The starting design is an antibody Fv, a heavy-chain and a light-chain variable domain, modelled against a CoA-binding protein from the FCB group. It sits across a patch of helices and adjoining loops. All structures and outcomes here come from computation, and none from experiment.

The target sequence, possibly one domain of the full protein: MNLSKYQNESVIRRLLNESKTIAVYGASNKIWRTSHNICKFLLEVGYEMIPVNPKYDEVLGVKCYPTLSDIETQIDIVDVFRHPSEVIPIAEEAVQIGAKSIWFQESVINEAAAEIASSCGLDVIMDRCILKEYNFLIN

The starting Fv, numbered sequentially along each chain: VH: EVQLQESGPGLVKPGGSLSLSCAASGFTFSKNDMSWVRQTPERGLEWVAYIGDGGGPTYAPSTVKGRFTVSRDNAKNTLYLQMNSLTSEDTAVYYCAAIGEGSRLRLDYWGQGTLVTVSS VL: DIQMTQSPASLSASVGDRVTITCRASENVKKHLAWYQQKPGKSPKLLVYNADSLQEGVPSRFSGSGSGTDFSLTISSLQPEDFATYYCQHNYRLPLTFGSGTKLEIK

Structure prediction before any mutation:
Amino acid sequence: MNLSKYQNESVIRRLLNESKTIAVYGASNKIWRTSHNICKFLLEVGYEMIPVNPKYDEVLGVKCYPTLSDIETQIDIVDVFRHPSEVIPIAEEAVQIGAKSIWFQESVINEAAAEIASSCGLDVIMDRCILKEYNFLIN
Amino acid sequence: EVQLQESGPGLVKPGGSLSLSCAASGFTFSKNDMSWVRQTPERGLEWVAYIGDGGGPTYAPSTVKGRFTVSRDNAKNTLYLQMNSLTSEDTAVYYCAAIGEGSRLRLDYWGQGTLVTVSS
Amino acid sequence: DIQMTQSPASLSASVGDRVTITCRASENVKKHLAWYQQKPGKSPKLLVYNADSLQEGVPSRFSGSGSGTDFSLTISSLQPEDFATYYCQHNYRLPLTFGSGTKLEIK
């Protein structure tokens, strides 16, 4: 599999500059989890961070939704913190809610999920940390 | 204020093709996702296409099975629907519709509608 | 696909009457449901979104209720201008689907 087609710098730069709303699939209230620290980062730099996890009612003071379909607003980026074996249904749901892009975090590699999203015209980023890319490309 | 105006009516034979356009004004077109919805007395309202504000993603229901292709030109504030392989089941009034800015899949503004007739 | 079942298909009522139109989704759509009004020869107009929120400019005699699978639209005191066909529609996920409509006729 050629990961570089999901790691295009111009696409990453455009997504980070133009997006307002980021849904964090797999957000956590456990402060040692990477997803928690990414949620905190996204709020700090000014995105509308929307946590998605059926386990929680809120994360970092923001209403948490059980599923992507439960979110009431438009979603620009679906940021995925789930095991690679679990992400195909997440990609399918991202397509079904009209999300603009899906971003699989570091080590979340599933080409079938990426193809599902990209075949419907979503931008796809895979095996990249959104925080690291922001700090490298934006500031 | 908000205006959506579909191209004029079309008459086409079965198997033919037709392209619809929708001119938008009174709002920032490039910030709104768009849809096409069609209507007949027998089947009522049927959603037939969705396109994101940047030109992607796009989505259409199985009933139009890749025969319909939605596109947009944000520089011209225009939405398009390319309809191919038309049958009499595609005869309907076609509406251009805008999803409210920041809203998810909610059809806040509708055009006037344009009649497409597929008949031999 | 989520099926939207709307009833009744048609309804006659007098000015001043309270009328209720119902809509059932084949799956739980939470509160992602809209109601549209369509007058003859016109395009649909959004009345209610998120099941129970009134669109700006819609008279307060209109109200929506429900969540999950069962929803209703109520007109508390019917006016002559309320003669129209009413449609429900879910916006929970693609594909979007509509109810078959309720034609409201004023006696």

Heavy-chain Asp33 forms a salt bridge with target Lys100, and CDR-H2 lies along target Val95, Gly98 and Cys120 to Leu122. From CDR-H3, Gly102 makes a backbone hydrogen bond with target Gln74, while Arg104 bonds to the backbone of target Ser69 and Ile71. Light-chain Lys30 and Tyr92 meet target Asp70, His32 rests against target Glu72, and Arg93 and Leu94 flank target Gln96. Each mutant is compared with the working design, the best one so far.

Heavy-chain Pro57→Leu is predicted to impair binding. The CDR-H2 proline nestles against target Lys100, Gly121 and Leu122. Leucine keeps Leu122 but trades the others for Gly98 and Cys120, and heavy-chain Tyr50 loses its hydrogen bond to the target's Gly98 backbone. The longer, greasy side chain may fit this turn less neatly.

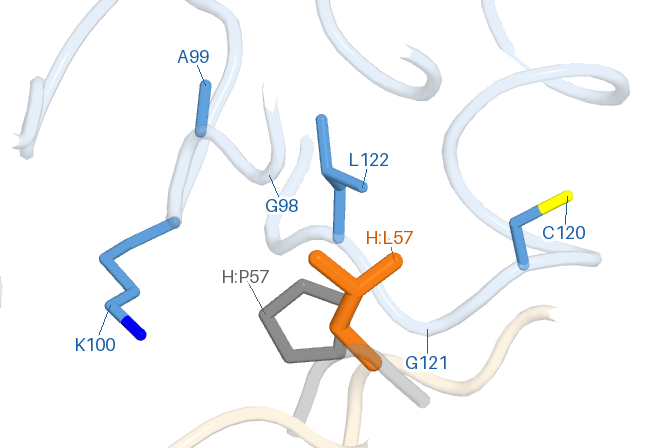
Heavy-chain Pro57→Leu near target Gly98, Lys100 and Cys120 to Leu122, with the old side chain gray, the new one orange and target residues blue. In every panel, a dashed line is a polar contact in that particular model; the description keeps to bonds found in a majority of the models.

With heavy-chain Arg104→Trp, computed binding goes down. Arginine donates hydrogen bonds to the target backbone at Ser69 and Ile71 and lies against Thr73 and Ile97. The Fv now adopts a different pose, with tryptophan beside target Leu131, Asn135 and Phe136. A rigid indole probably cannot reproduce arginine's reach and spread of donors.

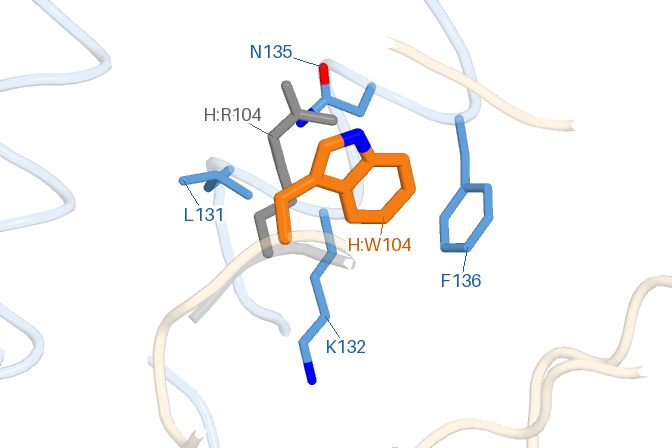
Heavy-chain Arg104→Trp near target Leu131, Asn135 and Phe136, with the earlier binder overlaid on the mutant's pose.

Light-chain Tyr92→Ala is a far poorer predicted binder. This CDR-L3 tyrosine covers target Ser69 and hydrogen bonds to Asp70, at the start of the contacted stretch. Alanine removes both ring and hydroxyl, and the Fv can no longer be placed reliably. Either loss could be responsible.

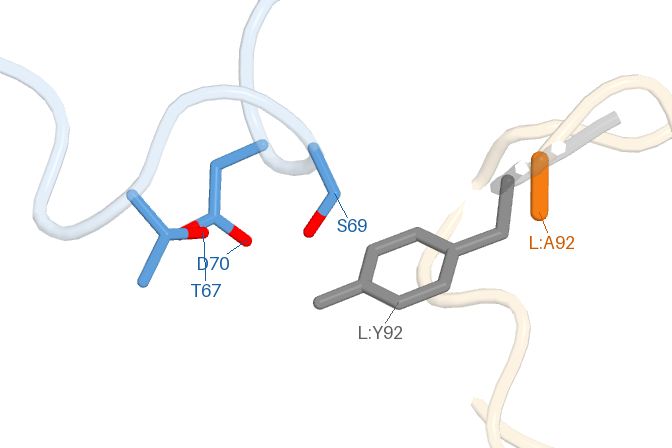
Light-chain Tyr92→Ala beside target Thr67, Ser69 and Asp70.

Heavy-chain Pro57→Asn is predicted to be harmless, but no real gain. Asparagine stays against target Gly121 and gives up proline's contacts with Lys100 and Leu122, while hydrogen bonding to the Ala99 backbone. That bond plausibly offsets the lost packing, a compensation leucine's side chain cannot offer. The working design keeps proline.

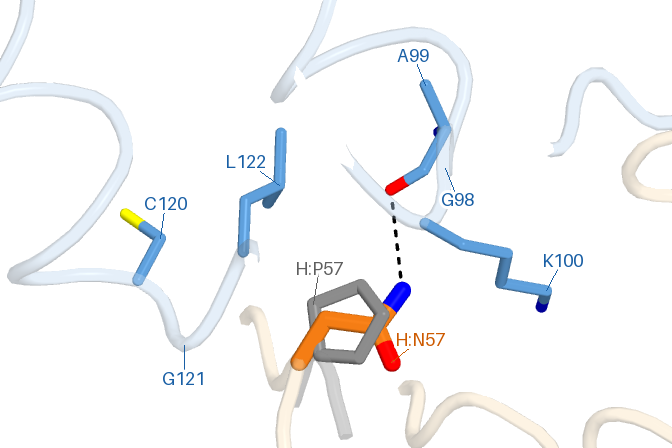
Heavy-chain Pro57→Asn among target Ala99, Lys100, Gly121 and Leu122.

Light-chain Tyr92→Asn underperforms badly in silico. Asparagine can hydrogen bond, but it is much shorter than tyrosine and has no broad face to lay over target Ser69. As with alanine, no dependable pose emerges, which suggests that polarity alone is not enough here.

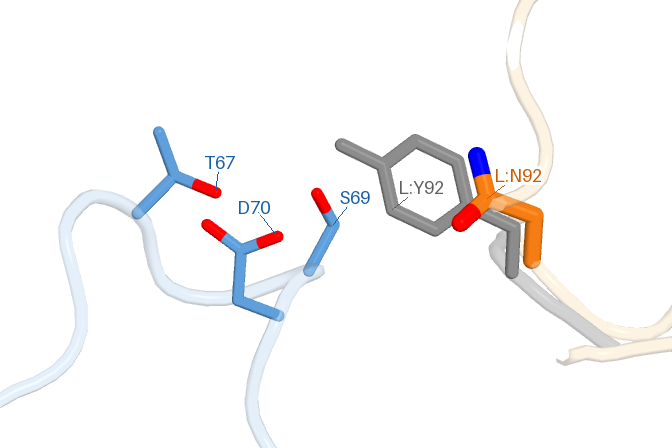
Light-chain Tyr92→Asn next to target Thr67, Ser69 and Asp70.

Heavy-chain Gly102→His + light-chain Lys30→Tyr is predicted to be very harmful. One swap puts a ring where CDR-H3 pairs its backbone with target Gln74. The other removes the CDR-L1 charge that pairs with target Asp70. The complex becomes too uncertain to read, and the blame cannot be divided between them.

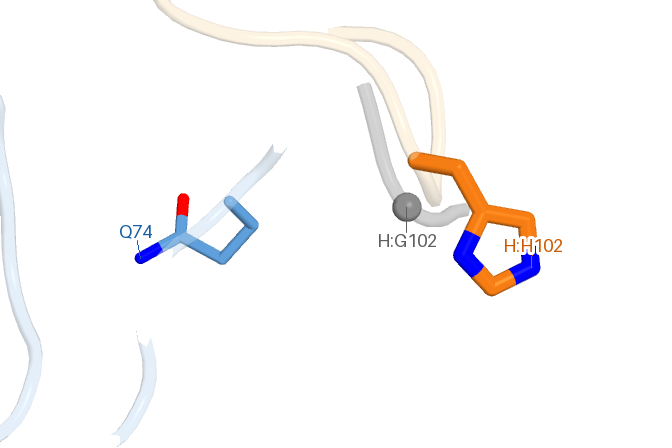
Heavy-chain Gly102→His beside target Gln74.

Light-chain Leu94→Trp is predicted to improve binding. Tryptophan retains leucine's backbone hydrogen bond and side-chain contact with target Gln96. It also reaches Gly98 and hydrogen bonds to the Val95 backbone. An indole likely suits this helix end because it combines a broad surface with an NH donor.

The neighbours adjust too. Heavy-chain Tyr59 gains a bond to the target's Val95 backbone and Arg104 meets target Glu72, while heavy-chain Tyr50 lets go of target Gly98 and Thr58 loses its backbone bond with target Cys120. This mutant becomes the working design.

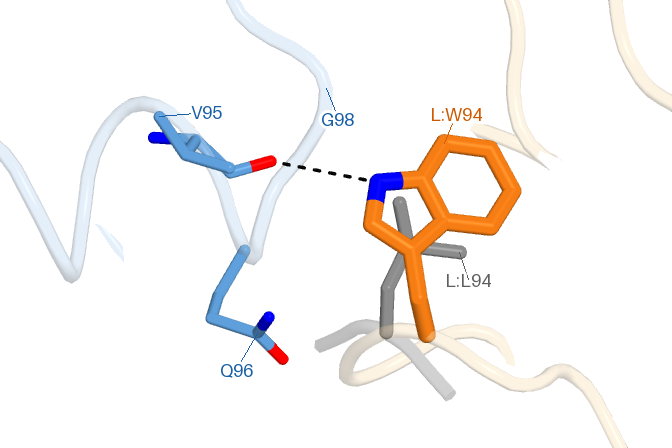
Light-chain Leu94→Trp against target Val95, Gln96 and Gly98.

Heavy-chain Gly102→Asn makes a poorer predicted binder. Glycine's backbone hydrogen bond with target Gln74 disappears, and asparagine only grazes Thr21, Thr73 and Gln74. A side chain this size may keep the loop from approaching closely enough.

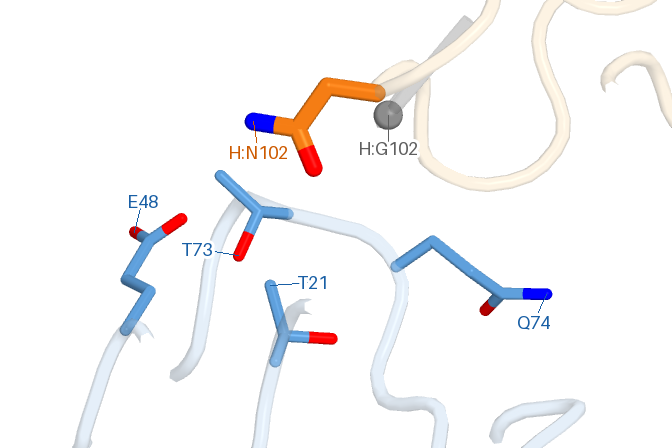
Heavy-chain Gly102→Asn near target Thr21, Glu48, Thr73 and Gln74.

Computed binding drops with light-chain Asn50→Ala. This CDR-L2 asparagine only brushes target Glu72, and alanine makes no consistent contact. So small a change in contacts does not readily explain the result.

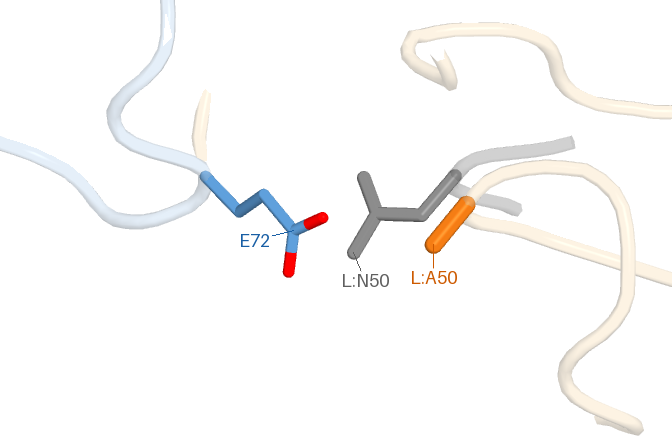
Light-chain Asn50→Ala near target Glu72.

Heavy-chain Arg104→Trp, now made alongside light-chain Trp94, is predicted to impair binding severely. In this background arginine lies along target Glu72 as well as Thr73 and Ile97, and still bonds to the Ser69 and Ile71 backbone. With tryptophan the model finds no convincing placement, reinforcing the idea that arginine anchors the pose.

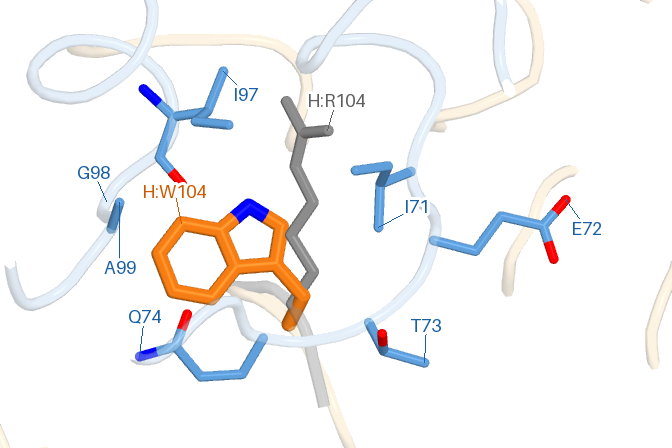
Heavy-chain Arg104→Trp overlaid on the working design's pose, near target Ile71 to Gln74 and Ile97.

Heavy-chain Tyr59→Gln + light-chain Tyr92→Phe outperforms the working design in silico. Tyr59 rests against target Val95 and Cys120 and bonds to the Val95 backbone, whereas glutamine only skims both. Phe92 covers target Ser69 just as tyrosine does.

These contacts do not explain the gain, and neither swap can claim it alone. Still, set beside the alanine and asparagine mutants, the result suggests that light-chain position 92 needs its ring and can spare the hydroxyl. Both swaps are carried forward.

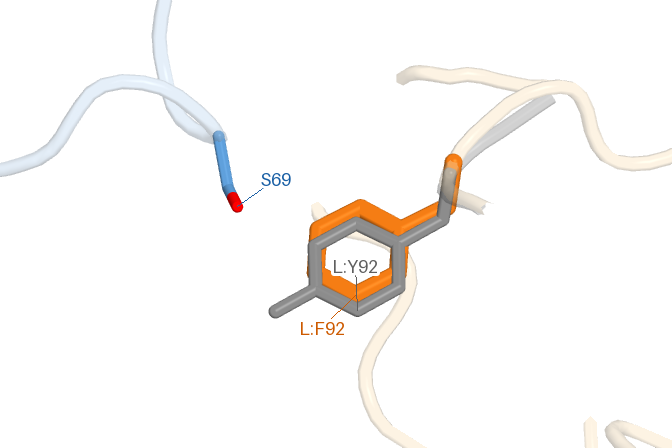
Light-chain Tyr92→Phe beside target Ser69.

For heavy-chain Asp33→Glu + light-chain Arg93→Leu, computed binding falls steeply. Glutamate keeps the CDR-H1 charge that faces target Lys100 but extends it by a carbon. Leucine replaces the long polar side chain lying along target Gln96. No trustworthy pose remains, so a misplaced charge, the lost arginine or both could be at fault.

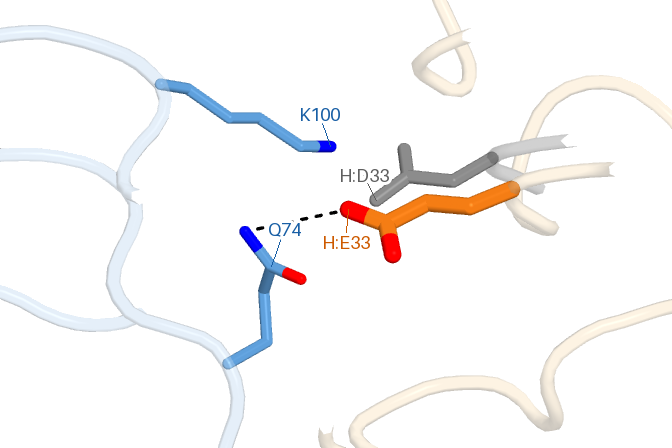
Heavy-chain Asp33→Glu near target Gln74 and Lys100.

Heavy-chain Gly102→Ser + light-chain His32→Phe leaves predicted binding about unchanged. Serine preserves the backbone bond with target Gln74, perhaps because it is smaller than asparagine, and heavy-chain Asp33 gains a hydrogen bond to Gln74. In CDR-L1, phenylalanine still rests on target Glu72 but lacks the bond histidine makes to the Ser69 backbone in the working design. Gains and losses may cancel, and neither swap is kept.

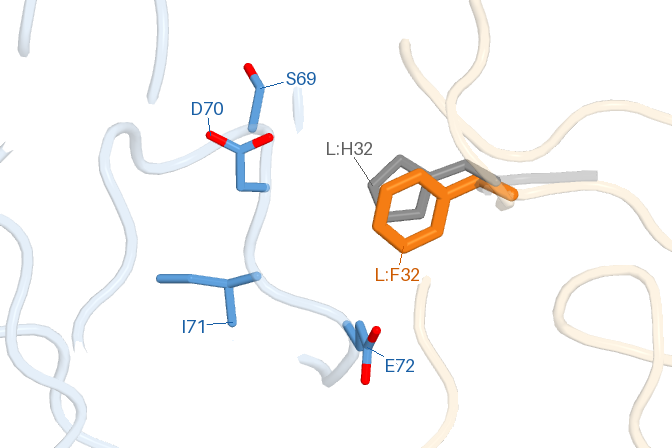
Light-chain His32→Phe alongside target Ser69 to Glu72.

Heavy-chain Asp33→Thr is predicted to be highly harmful. Neutral threonine cannot keep the salt bridge with target Lys100 and makes no lasting target contact. Light-chain Trp94 also loses its bond to the target's Val95 backbone. Heavy-chain Asp53 and Leu105 settle against target Lys100 and Ile97 respectively, without making up the deficit. This single swap points to the aspartate as a major anchor.

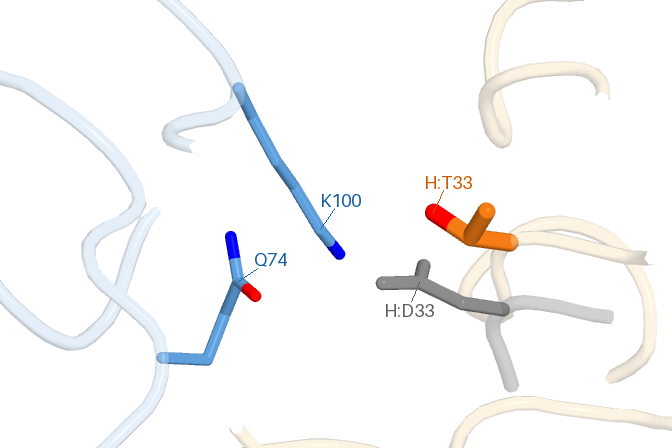
Heavy-chain Asp33→Thr near target Gln74 and Lys100.

Heavy-chain Arg104→Gln + light-chain Arg93→Gly is a much poorer predicted binder. Glutamine is shorter than arginine and uncharged, so it may fail to reach the target's Ser69 and Ile71 backbone. Glycine removes the side chain beside target Gln96 and could loosen CDR-L3. The pose is unresolved, and the effects cannot be separated.

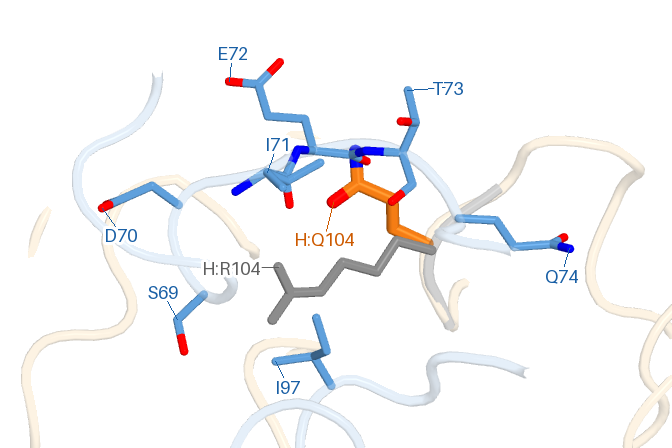
Heavy-chain Arg104→Gln overlaid on the working design's pose, near target Ser69 to Gln74 and Ile97.

Heavy-chain Ser103→Ala is predicted to be helpful. Both residues make only glancing contact with target Gln74, so the contacts offer no explanation. Alanine might favor a useful CDR-H3 shape between Gly102 and Arg104, though that is conjecture. The swap joins the working design.

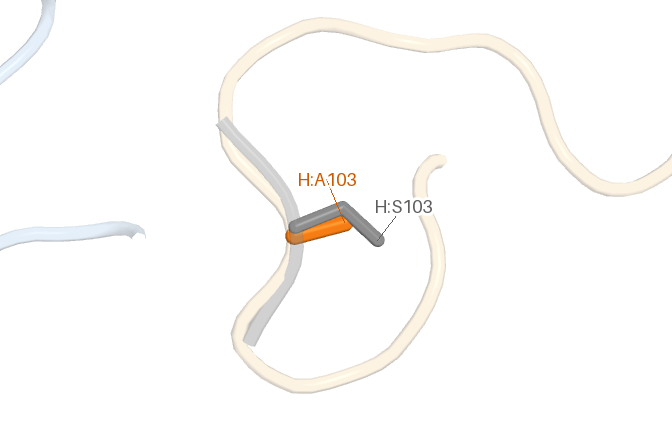
Heavy-chain Ser103→Ala, with no target residue close enough to be drawn.

Heavy-chain Asp33→Met + heavy-chain Arg104→Tyr underperforms by a wide margin in silico. Methionine offers no charge to target Lys100, and tyrosine replaces the arginine bonded to the target's Ser69 and Ile71 backbone. The Fv has no reliable placement. That fits the earlier single swaps at both positions, although each one's share is unknown.

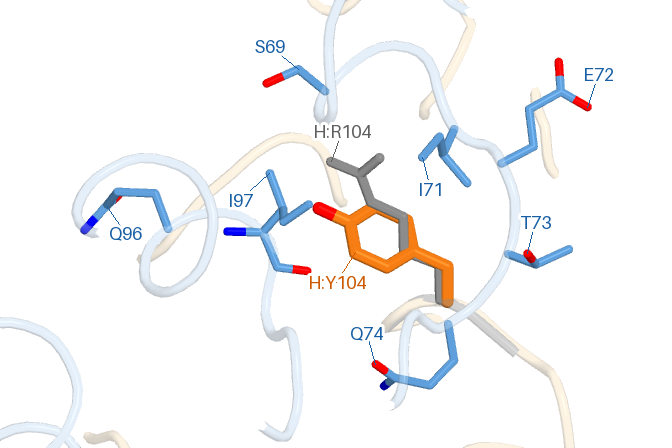
Heavy-chain Arg104→Tyr overlaid on the working design's pose, near target Ser69, Ile71 to Gln74, Gln96 and Ile97.

The best design overall carries heavy-chain Tyr59→Gln + Ser103→Ala and light-chain Tyr92→Phe + Leu94→Trp. It is a far better predicted binder than the start, and its interface is modelled with confidence. Heavy-chain Asp53 now joins Asp33 in salt bridging to target Lys100.

Its sequence: VH: EVQLQESGPGLVKPGGSLSLSCAASGFTFSKNDMSWVRQTPERGLEWVAYIGDGGGPTQAPSTVKGRFTVSRDNAKNTLYLQMNSLTSEDTAVYYCAAIGEGARLRLDYWGQGTLVTVSS VL: DIQMTQSPASLSASVGDRVTITCRASENVKKHLAWYQQKPGKSPKLLVYNADSLQEGVPSRFSGSGSGTDFSLTISSLQPEDFATYYCQHNFRWPLTFGSGTKLEIK

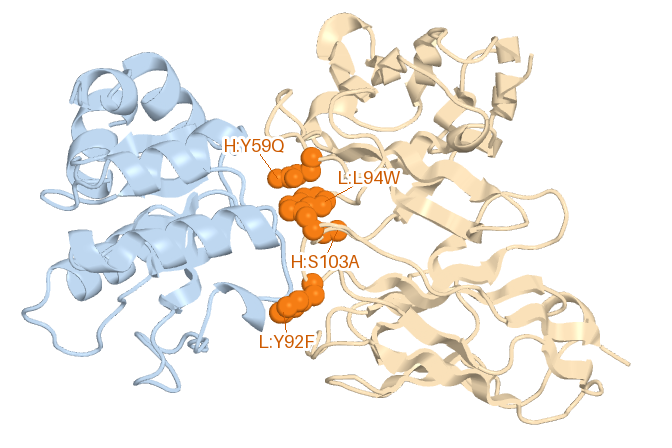
The whole final complex, with the target pale blue, the binder pale orange and side chains that differ from the start as orange spheres.

Against this target, the predictions favor a binder that pairs with Lys100 and satisfies exposed backbone at the helix ends. That means aspartate at heavy-chain 33, arginine at heavy-chain 104 reaching target Ser69 and Ile71, and tryptophan at light-chain 94 over target Val95, Gln96 and Gly98. Light-chain 92 needs an aromatic ring against target Ser69. Heavy-chain 102 does best small enough to keep its backbone bond with target Gln74, and alanine is preferred to serine next door. Heavy-chain 57 accepts proline or asparagine.

The predictions argue against removing the charge at heavy-chain 33, putting an aromatic at heavy-chain 104, shrinking light-chain 92, or using leucine at heavy-chain 57 or alanine at light-chain 50. Light-chain Lys30 and Arg93, facing target Asp70 and Gln96, are also sensible to keep, though the evidence for them comes only from paired swaps.